Sequence changes in a minibinder against a CipC-like protein

The target is the CipC-like antibiotic response protein from Tremellales.

Target sequence: MPGLLNKIKHKIDPTVSSHPLAIQRDEFLAVKPEAPVEKKAHFTHEVVGAAAAFEALKAYRHHQSENGGGRPTHARGKEMVAGLSAGYVVKLIEEKGLPFTSEKDKKKFQANATKSAHKDALRGLRDSGMYQAHELDPITDDEKHGHQL

Starting binder sequence: MKKLTLKEKGEEVLKEILKQLDPNEDPKVLNKKIALKGGKPKISLDVMYYVFQGFKEMVDKEKAKKKKNQ

Here is the predicted structure of the unmutated complex.
Amino acid sequence: MPGLLNKIKHKIDPTVSSHPLAIQRDEFLAVKPEAPVEKKAHFTHEVVGAAAAFEALKAYRHHQSENGGGRPTHARGKEMVAGLSAGYVVKLIEEKGLPFTSEKDKKKFQANATKSAHKDALRGLRDSGMYQAHELDPITDDEKHGHQL
Amino acid sequence: MKKLTLKEKGEEVLKEILKQLDPNEDPKVLNKKIALKGGKPKISLDVMYYVFQGFKEMVDKEKAKKKKNQ
């Protein structure tokens, strides 16, 4: 299972800070769509948000290295990882088949997970090492409330 | 066999999403709708990177045109 091994390897990487929910995030990411409902029902919106932010930042970083260093500014990068993380929250909820009692509860969970993903994605981008200190915007409250990835 | 790059796939996905949206809406509203439409299981995060890159380039181009014409 190469994808799981790579995720464990990234968790151990000394340049990436441990998220306090990193274990639950990795467990959630490993959940298969056909898994029983009881294995899916315990994940919080913070865990789903952390997962979306982690994957969004990984994709963002990956494509910076492929494009030969033509990376966006920090301000533009924040917009991009925010969009990527928001879209990935939606994708993870649908792809994993997370259970909800109503569409209203699903939308509320999705909104809360998106807010959590936003904070983690912005904090993760700041802490990623992709930008030098003079390139960074002043830290915002959203970034202060995000966790390192 | 014809294979598209991730960037070319992203450009195609962006075009398809924008066909479903009102092009006159505020770019911030469009960005949110693009994120929601891109949440379909079969659209990869790597493809979505190029969707957002293409959309941001379009928005920047339009802003630059308006700024120069004023």

All structures and binding effects described here are computational predictions, not experimental measurements.

The L6->F, A35->G, D60->E variant is predicted to be detrimental. In the parent sequence, binder L6 in helix 1 grazes target H63, A35 in helix 2 grazes target G83, A86 and G87, and D60 in helix 3 has no stable contact. The variant cannot be placed reliably, so contacts do not explain the loss.

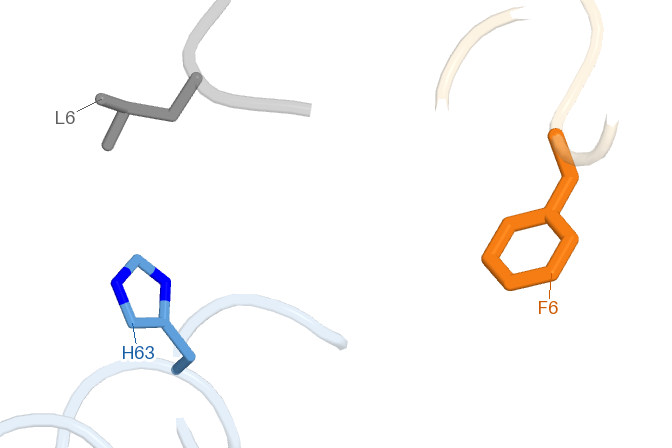
L6->F overlaid on the parent pose near target H63, with the old side chain gray, the new one orange and target residues blue. Each close-up shows one of several predicted models, with close polar atoms joined by dashes; the text counts only contacts that most of the models share.

With A35->V, Y50->I and D60->A, predicted affinity falls. Binder Y50 in helix 3 rests against target H63 and hydrogen-bonds to it. The new pose is uncertain, but isoleucine has neither the ring nor the hydroxyl, which may contribute.

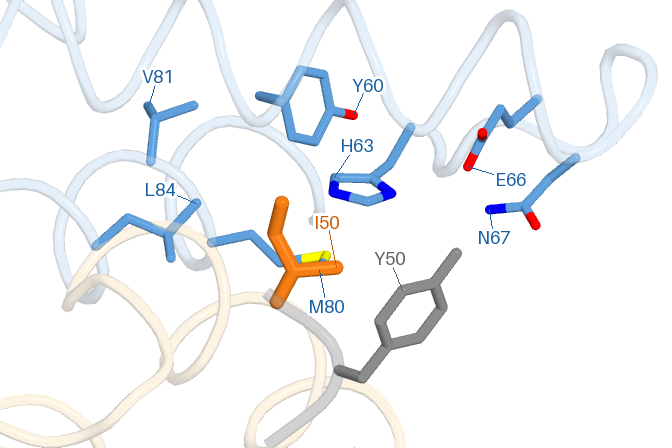
Y50->I on the parent pose, with target Y60, H63, E66 and N67.

Following G39->W and Y50->K, the binder is expected to bind less tightly. Binder G39 lies in a loop that brushes target G87, V90 and K91. Without a dependable pose, the effect of bulk there cannot be separated from loss of the ring against target H63.

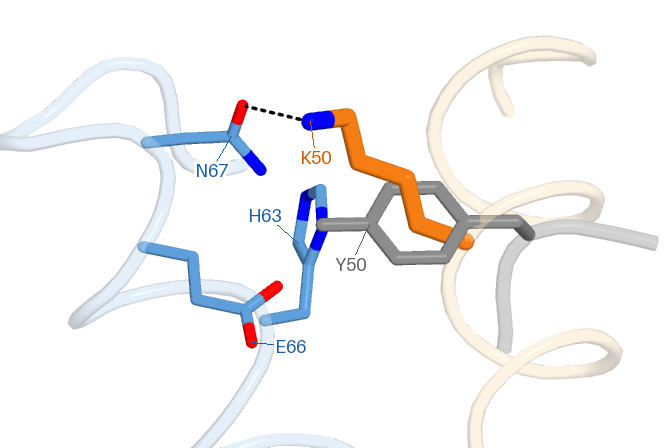
Y50->K beside target H63, E66 and N67.

Modelled binding for the A35->Y, L45->I, Y50->S variant seems weaker than for the parent sequence. Binder L45 in helix 3 nestles among target E55, A59, L84 and Y88. Isoleucine branches nearer the backbone and may fit poorly, while serine may fall short of target H63; the new contacts are unresolved.

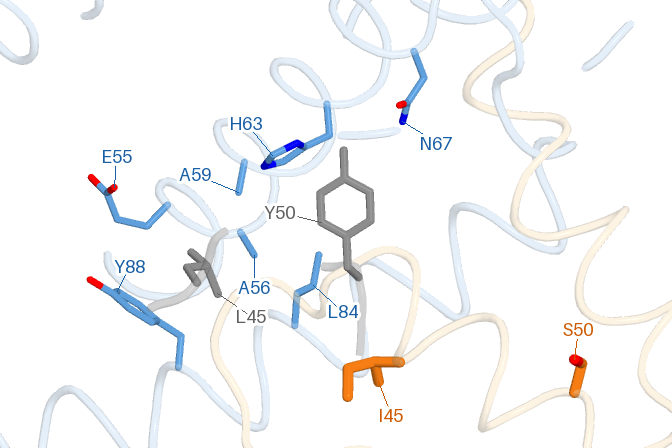
L45->I and Y50->S on the parent pose, with target E55, A59, H63, L84 and Y88.

For I43->T, L45->M and F52->M, the computed verdict is unfavorable. Binder I43, in the loop, hydrogen-bonds through its backbone to target K91, and F52 in helix 3 covers target G83 and L84. No reliable pose emerges, although both methionines remain hydrophobic, so shape may matter too.

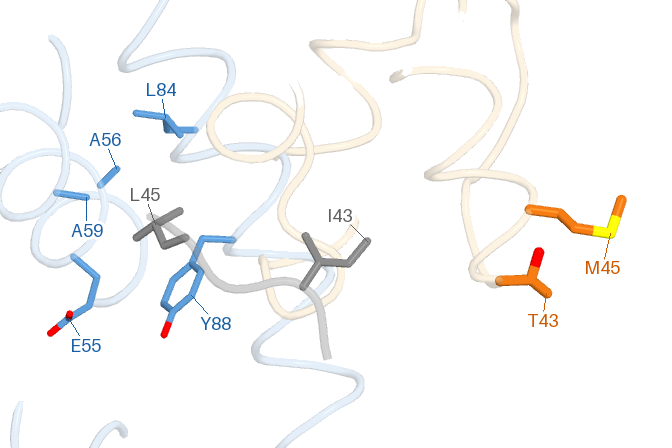
L45->M and I43->T on the parent pose, with target E55, A59, L84 and Y88.

With L36->F and D60->L, computed affinity drops. Binder L36 in helix 2 only skims target V90 and Q110, and D60 has no steady partner. These sparse contacts do not explain the result, and the variant's placement is uncertain.

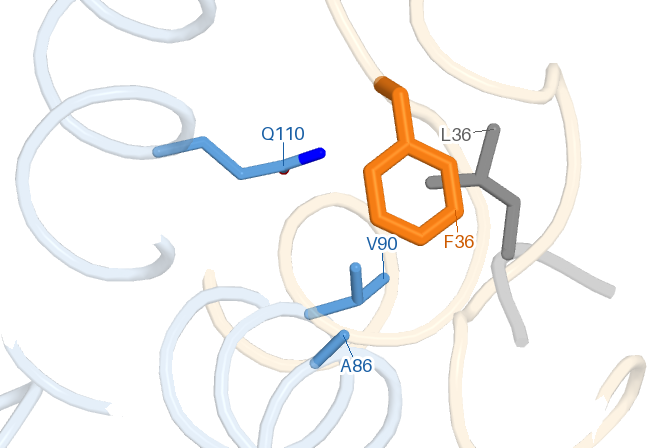
L36->F on the parent pose, with target A86, V90 and Q110.

After L45->V and M48->L, the binder is predicted to hold the target less tightly. Both parent residues meet target L84 from helix 3, M48 only lightly. Shorter side chains might leave this hydrophobic patch less well covered, though no trustworthy pose confirms it.

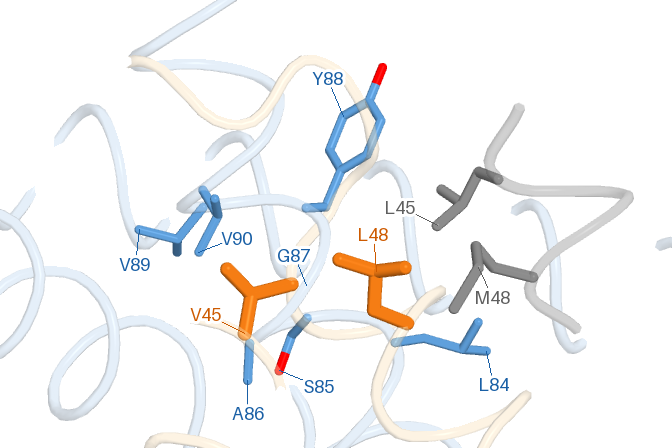
L45->V and M48->L on the parent pose, with target L84, G87 and Y88.

Predicted binding strength for L6->T, I43->E and D46->Y is below that of the parent sequence. Binder D46 in helix 3 lies against target H63 and forms a hydrogen bond with it. The variant's contacts are unknown, but a bulky tyrosine may not reproduce the short carboxylate's geometry.

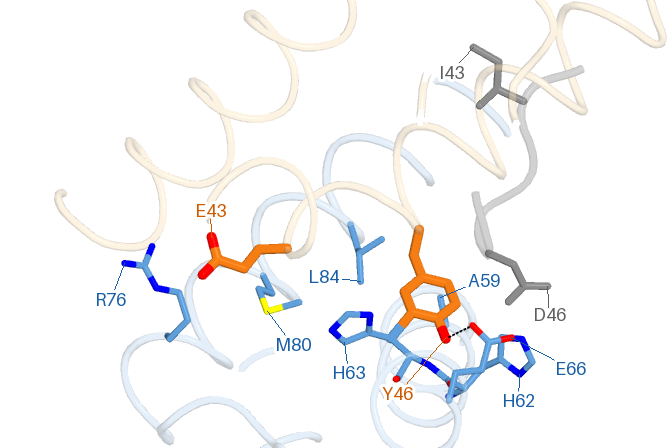
D46->Y and I43->E, with target A59, H62, H63 and E66.

The Y49->H, F52->Y, D60->E variant is computed to be detrimental. Binder Y49 in helix 3 contacts target Y60, H63 and M80 and hydrogen-bonds to target Q64. The smaller histidine may be unable to span these partners, although the complex is too uncertain to tell.

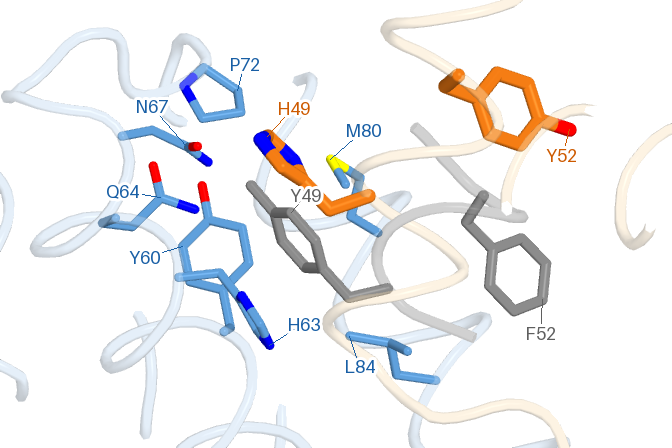
Y49->H and F52->Y on the parent pose, with target Y60, H63, Q64, M80 and L84.

With L6->P, F52->Y and D60->T, modelled affinity declines, and no clear pose remains. Proline may disturb binder helix 1, and the added hydroxyl at binder position 52 may suit the nonpolar surface of target G83 and L84 poorly.

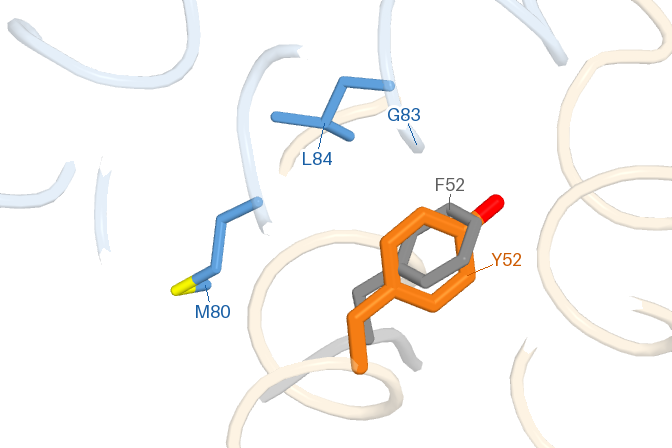
F52->Y on the parent pose, with target M80, G83 and L84.

Following I43->A, L45->M and D46->G, weaker binding is expected. Alanine could in principle keep the backbone bond to target K91, but glycine removes the side chain that engages target H63 and may loosen binder helix 3. The new arrangement is unresolved.

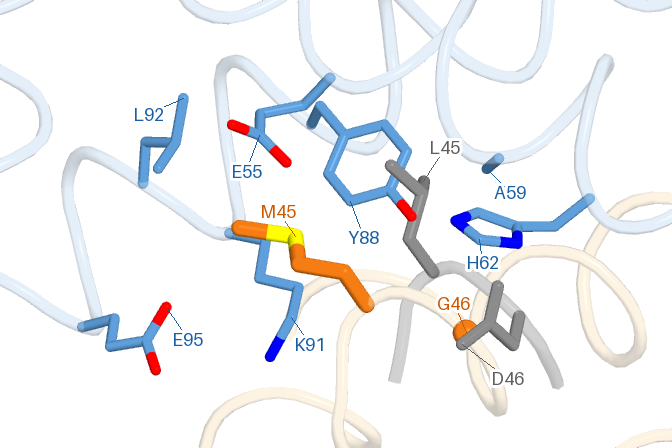
L45->M and D46->G, with target E55, A59, H62, Y88 and K91.

Computed binding for L45->V, Q53->Y and D60->N appears weaker than for the parent sequence. Binder Q53 in helix 3 makes only glancing contact with target N67 and M80. Valine may again underfill the space beside target L84 and Y88, but there is no reliable pose to check.

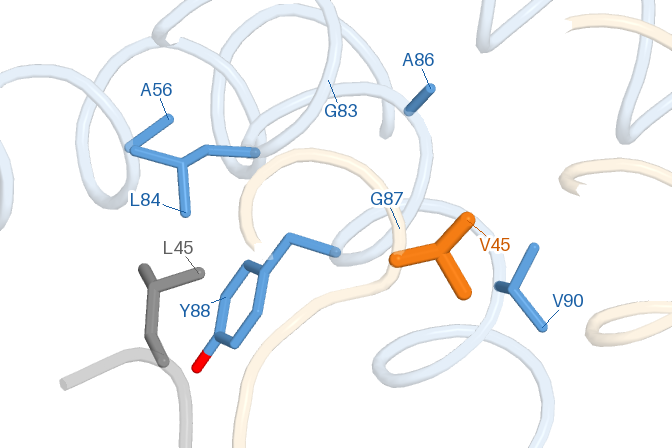
L45->V on the parent pose, with target A56, L84 and Y88.

For P41->V and M48->V, the predicted effect is detrimental. Binder P41 makes another backbone hydrogen bond from the loop to target K91. Removing proline may relax that loop, and valine is a poorer helix former than methionine; with the pose uncertain, both ideas remain conjecture.

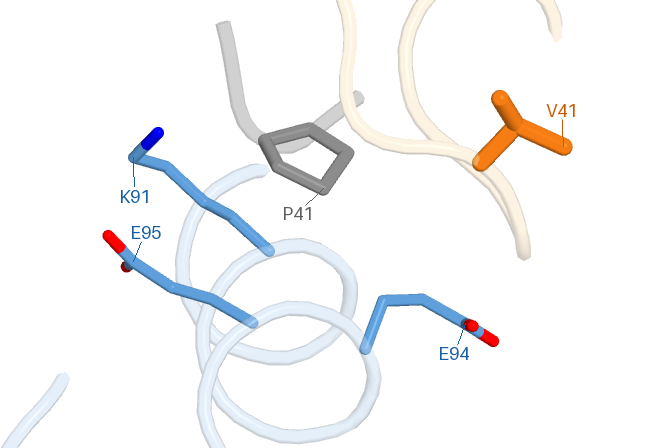
P41->V on the parent pose, with target K91, E94 and E95.

With L6->Y and G39->E, predicted affinity decreases. Neither parent residue has more than light contact with the target. Glutamate might be expected to pair with nearby target K91, yet the variant has no dependable placement, and the contacts leave the loss unexplained.

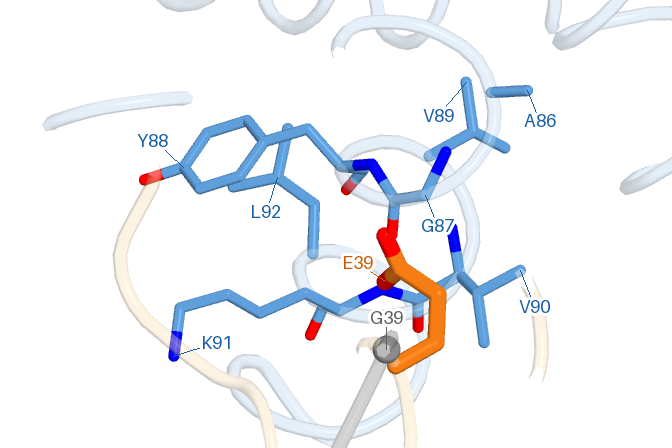
G39->E on the parent pose, with target G87, V90 and K91.

After M48->I, Y50->E and K56->F, the binder is expected to bind less tightly. Binder K56 in helix 3 lies against target R76 in the parent sequence. The new contacts cannot be assigned, but this variant, like earlier ones that fare worse, lacks the tyrosine that engages target H63.

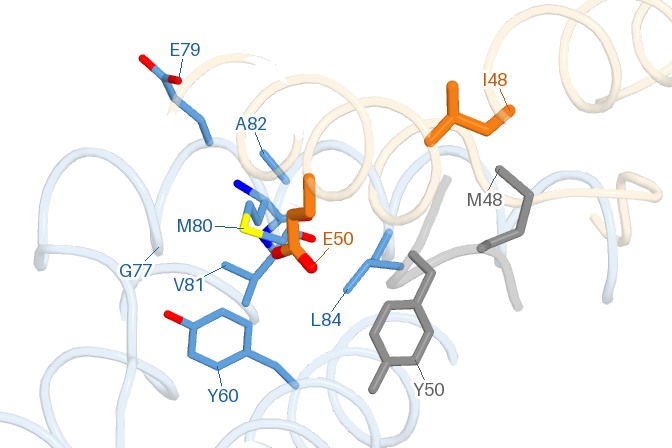
Y50->E and M48->I on the parent pose, with target Y60, E79, M80 and L84.

Modelled binding strength for L6->F and G39->Y seems about level with the parent sequence. Binder F6 only grazes target H63, as leucine does. Binder Y39 now presses against target G87, Y88 and K91 and hydrogen-bonds to the backbone of target L84. The loop can thus accommodate a large residue, but the extra contacts bring no evident net gain. The starting design remains the parent sequence.

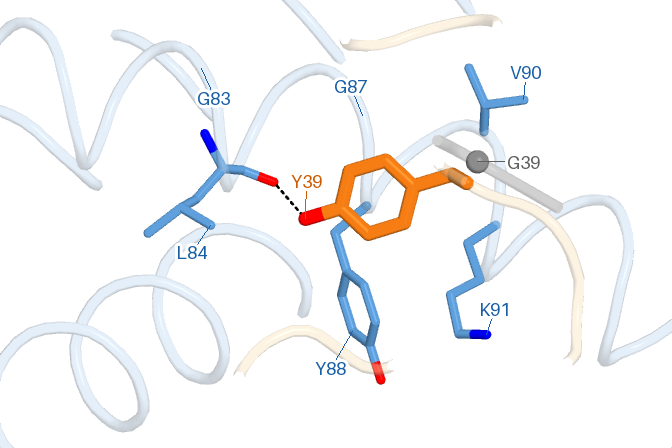
G39->Y beside target L84, G87, Y88 and K91.

The G39->E, L45->R, Y49->L variant is predicted to be unfavorable. Arginine brings a charge to a largely hydrophobic patch, albeit near target E55, and leucine cannot keep the side-chain hydrogen bond to target Q64. Either could contribute, but the bound arrangement is uncertain.

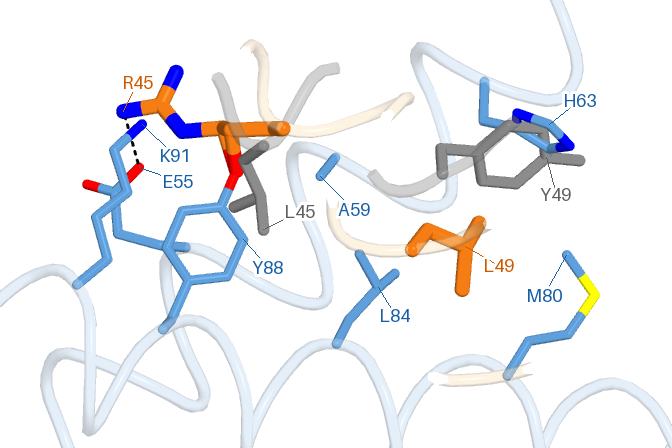
Y49->L and L45->R, with target E55, H63, M80, L84 and Y88.

With Q53->M and K56->F, predicted affinity rises sharply. Binder M53 settles against target M80, which glutamine only brushes. Binder F56 keeps the contact with target R76 and adds E79 and M80, while binder A35 now sits against target A86. The gain plausibly comes from enclosing target M80 in nonpolar side chains and removing a positive charge beside target R76. Neither change is tested alone, although the earlier loss involving K56->F now appears to depend on its accompanying changes. Both are carried forward in the new parent sequence.

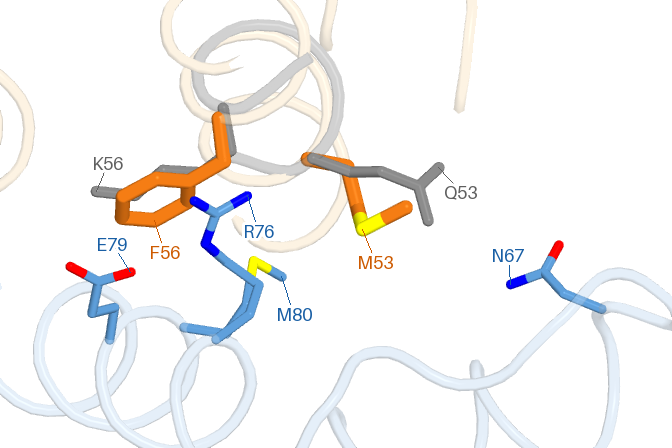
K56->F and Q53->M, with target N67, R76, E79 and M80.

Following N31->F, A35->I and G39->A, the binder is predicted to bind more tightly. In binder helix 2, F31 turns light contact with target E79 and G83 into close packing, and I35 reaches target G83 as well as A86. Binder A39 sits firmly against target G87 and V90. The target's glycines lack side chains and probably leave hollows that these larger nonpolar residues fill, though individual contributions are unknown. Elsewhere, binder M53 gains contact with target P72, while binder P41 loses its backbone bond to target K91 and its contact with E94. All three changes are retained.

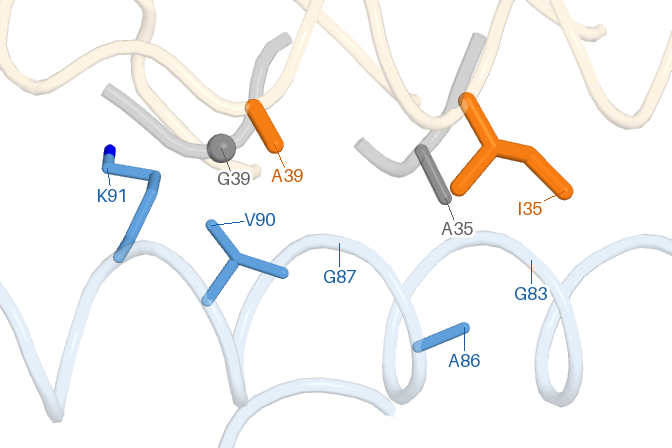
A35->I and G39->A, with target G83, A86, G87, V90 and K91.

The best design combines N31->F, A35->I, G39->A, Q53->M and K56->F. It is predicted to bind far better than the starting design, and its interface is modelled with confidence.

Final binder sequence: MKKLTLKEKGEEVLKEILKQLDPNEDPKVLFKKIILKGAKPKISLDVMYYVFMGFFEMVDKEKAKKKKNQ

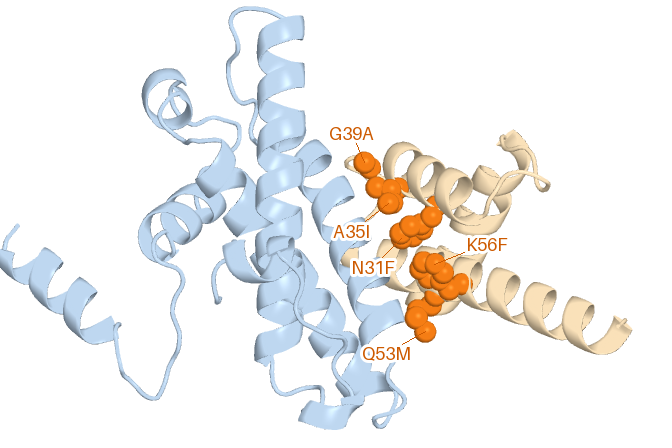
The final complex, with the target pale blue, the binder pale orange and side chains that differ from the start as orange spheres.

The predictions favor a binder whose helix 3 carries most of the interface. It offers leucine at 45 to target A59, L84 and Y88, hydrogen-bonding D46 and Y50 to target H63, and tyrosine at 49 to span target Y60, Q64 and M80. Nonpolar F52, M53 and F56 on the binder surround target M80, and binder D60, initially unpaired, forms a salt bridge with target R76 in the final model. Hydrophobic binder residues at 31 and 35 and alanine at 39 cover the target helix from E79 to V90, while the backbone of binder I43 holds target K91.

The predictions argue against replacing binder L45, D46, Y49, Y50, F52 or D60, and even conservative exchanges at 45 and 52 occur only in poorer variants. The same caution applies to changing binder I43 or M48, or placing glutamate at 39. Because these changes always come with others, no single one is established as the cause of a loss. The favored route keeps the existing helix 3 anchors and extends nonpolar packing around target M80, G83 and G87.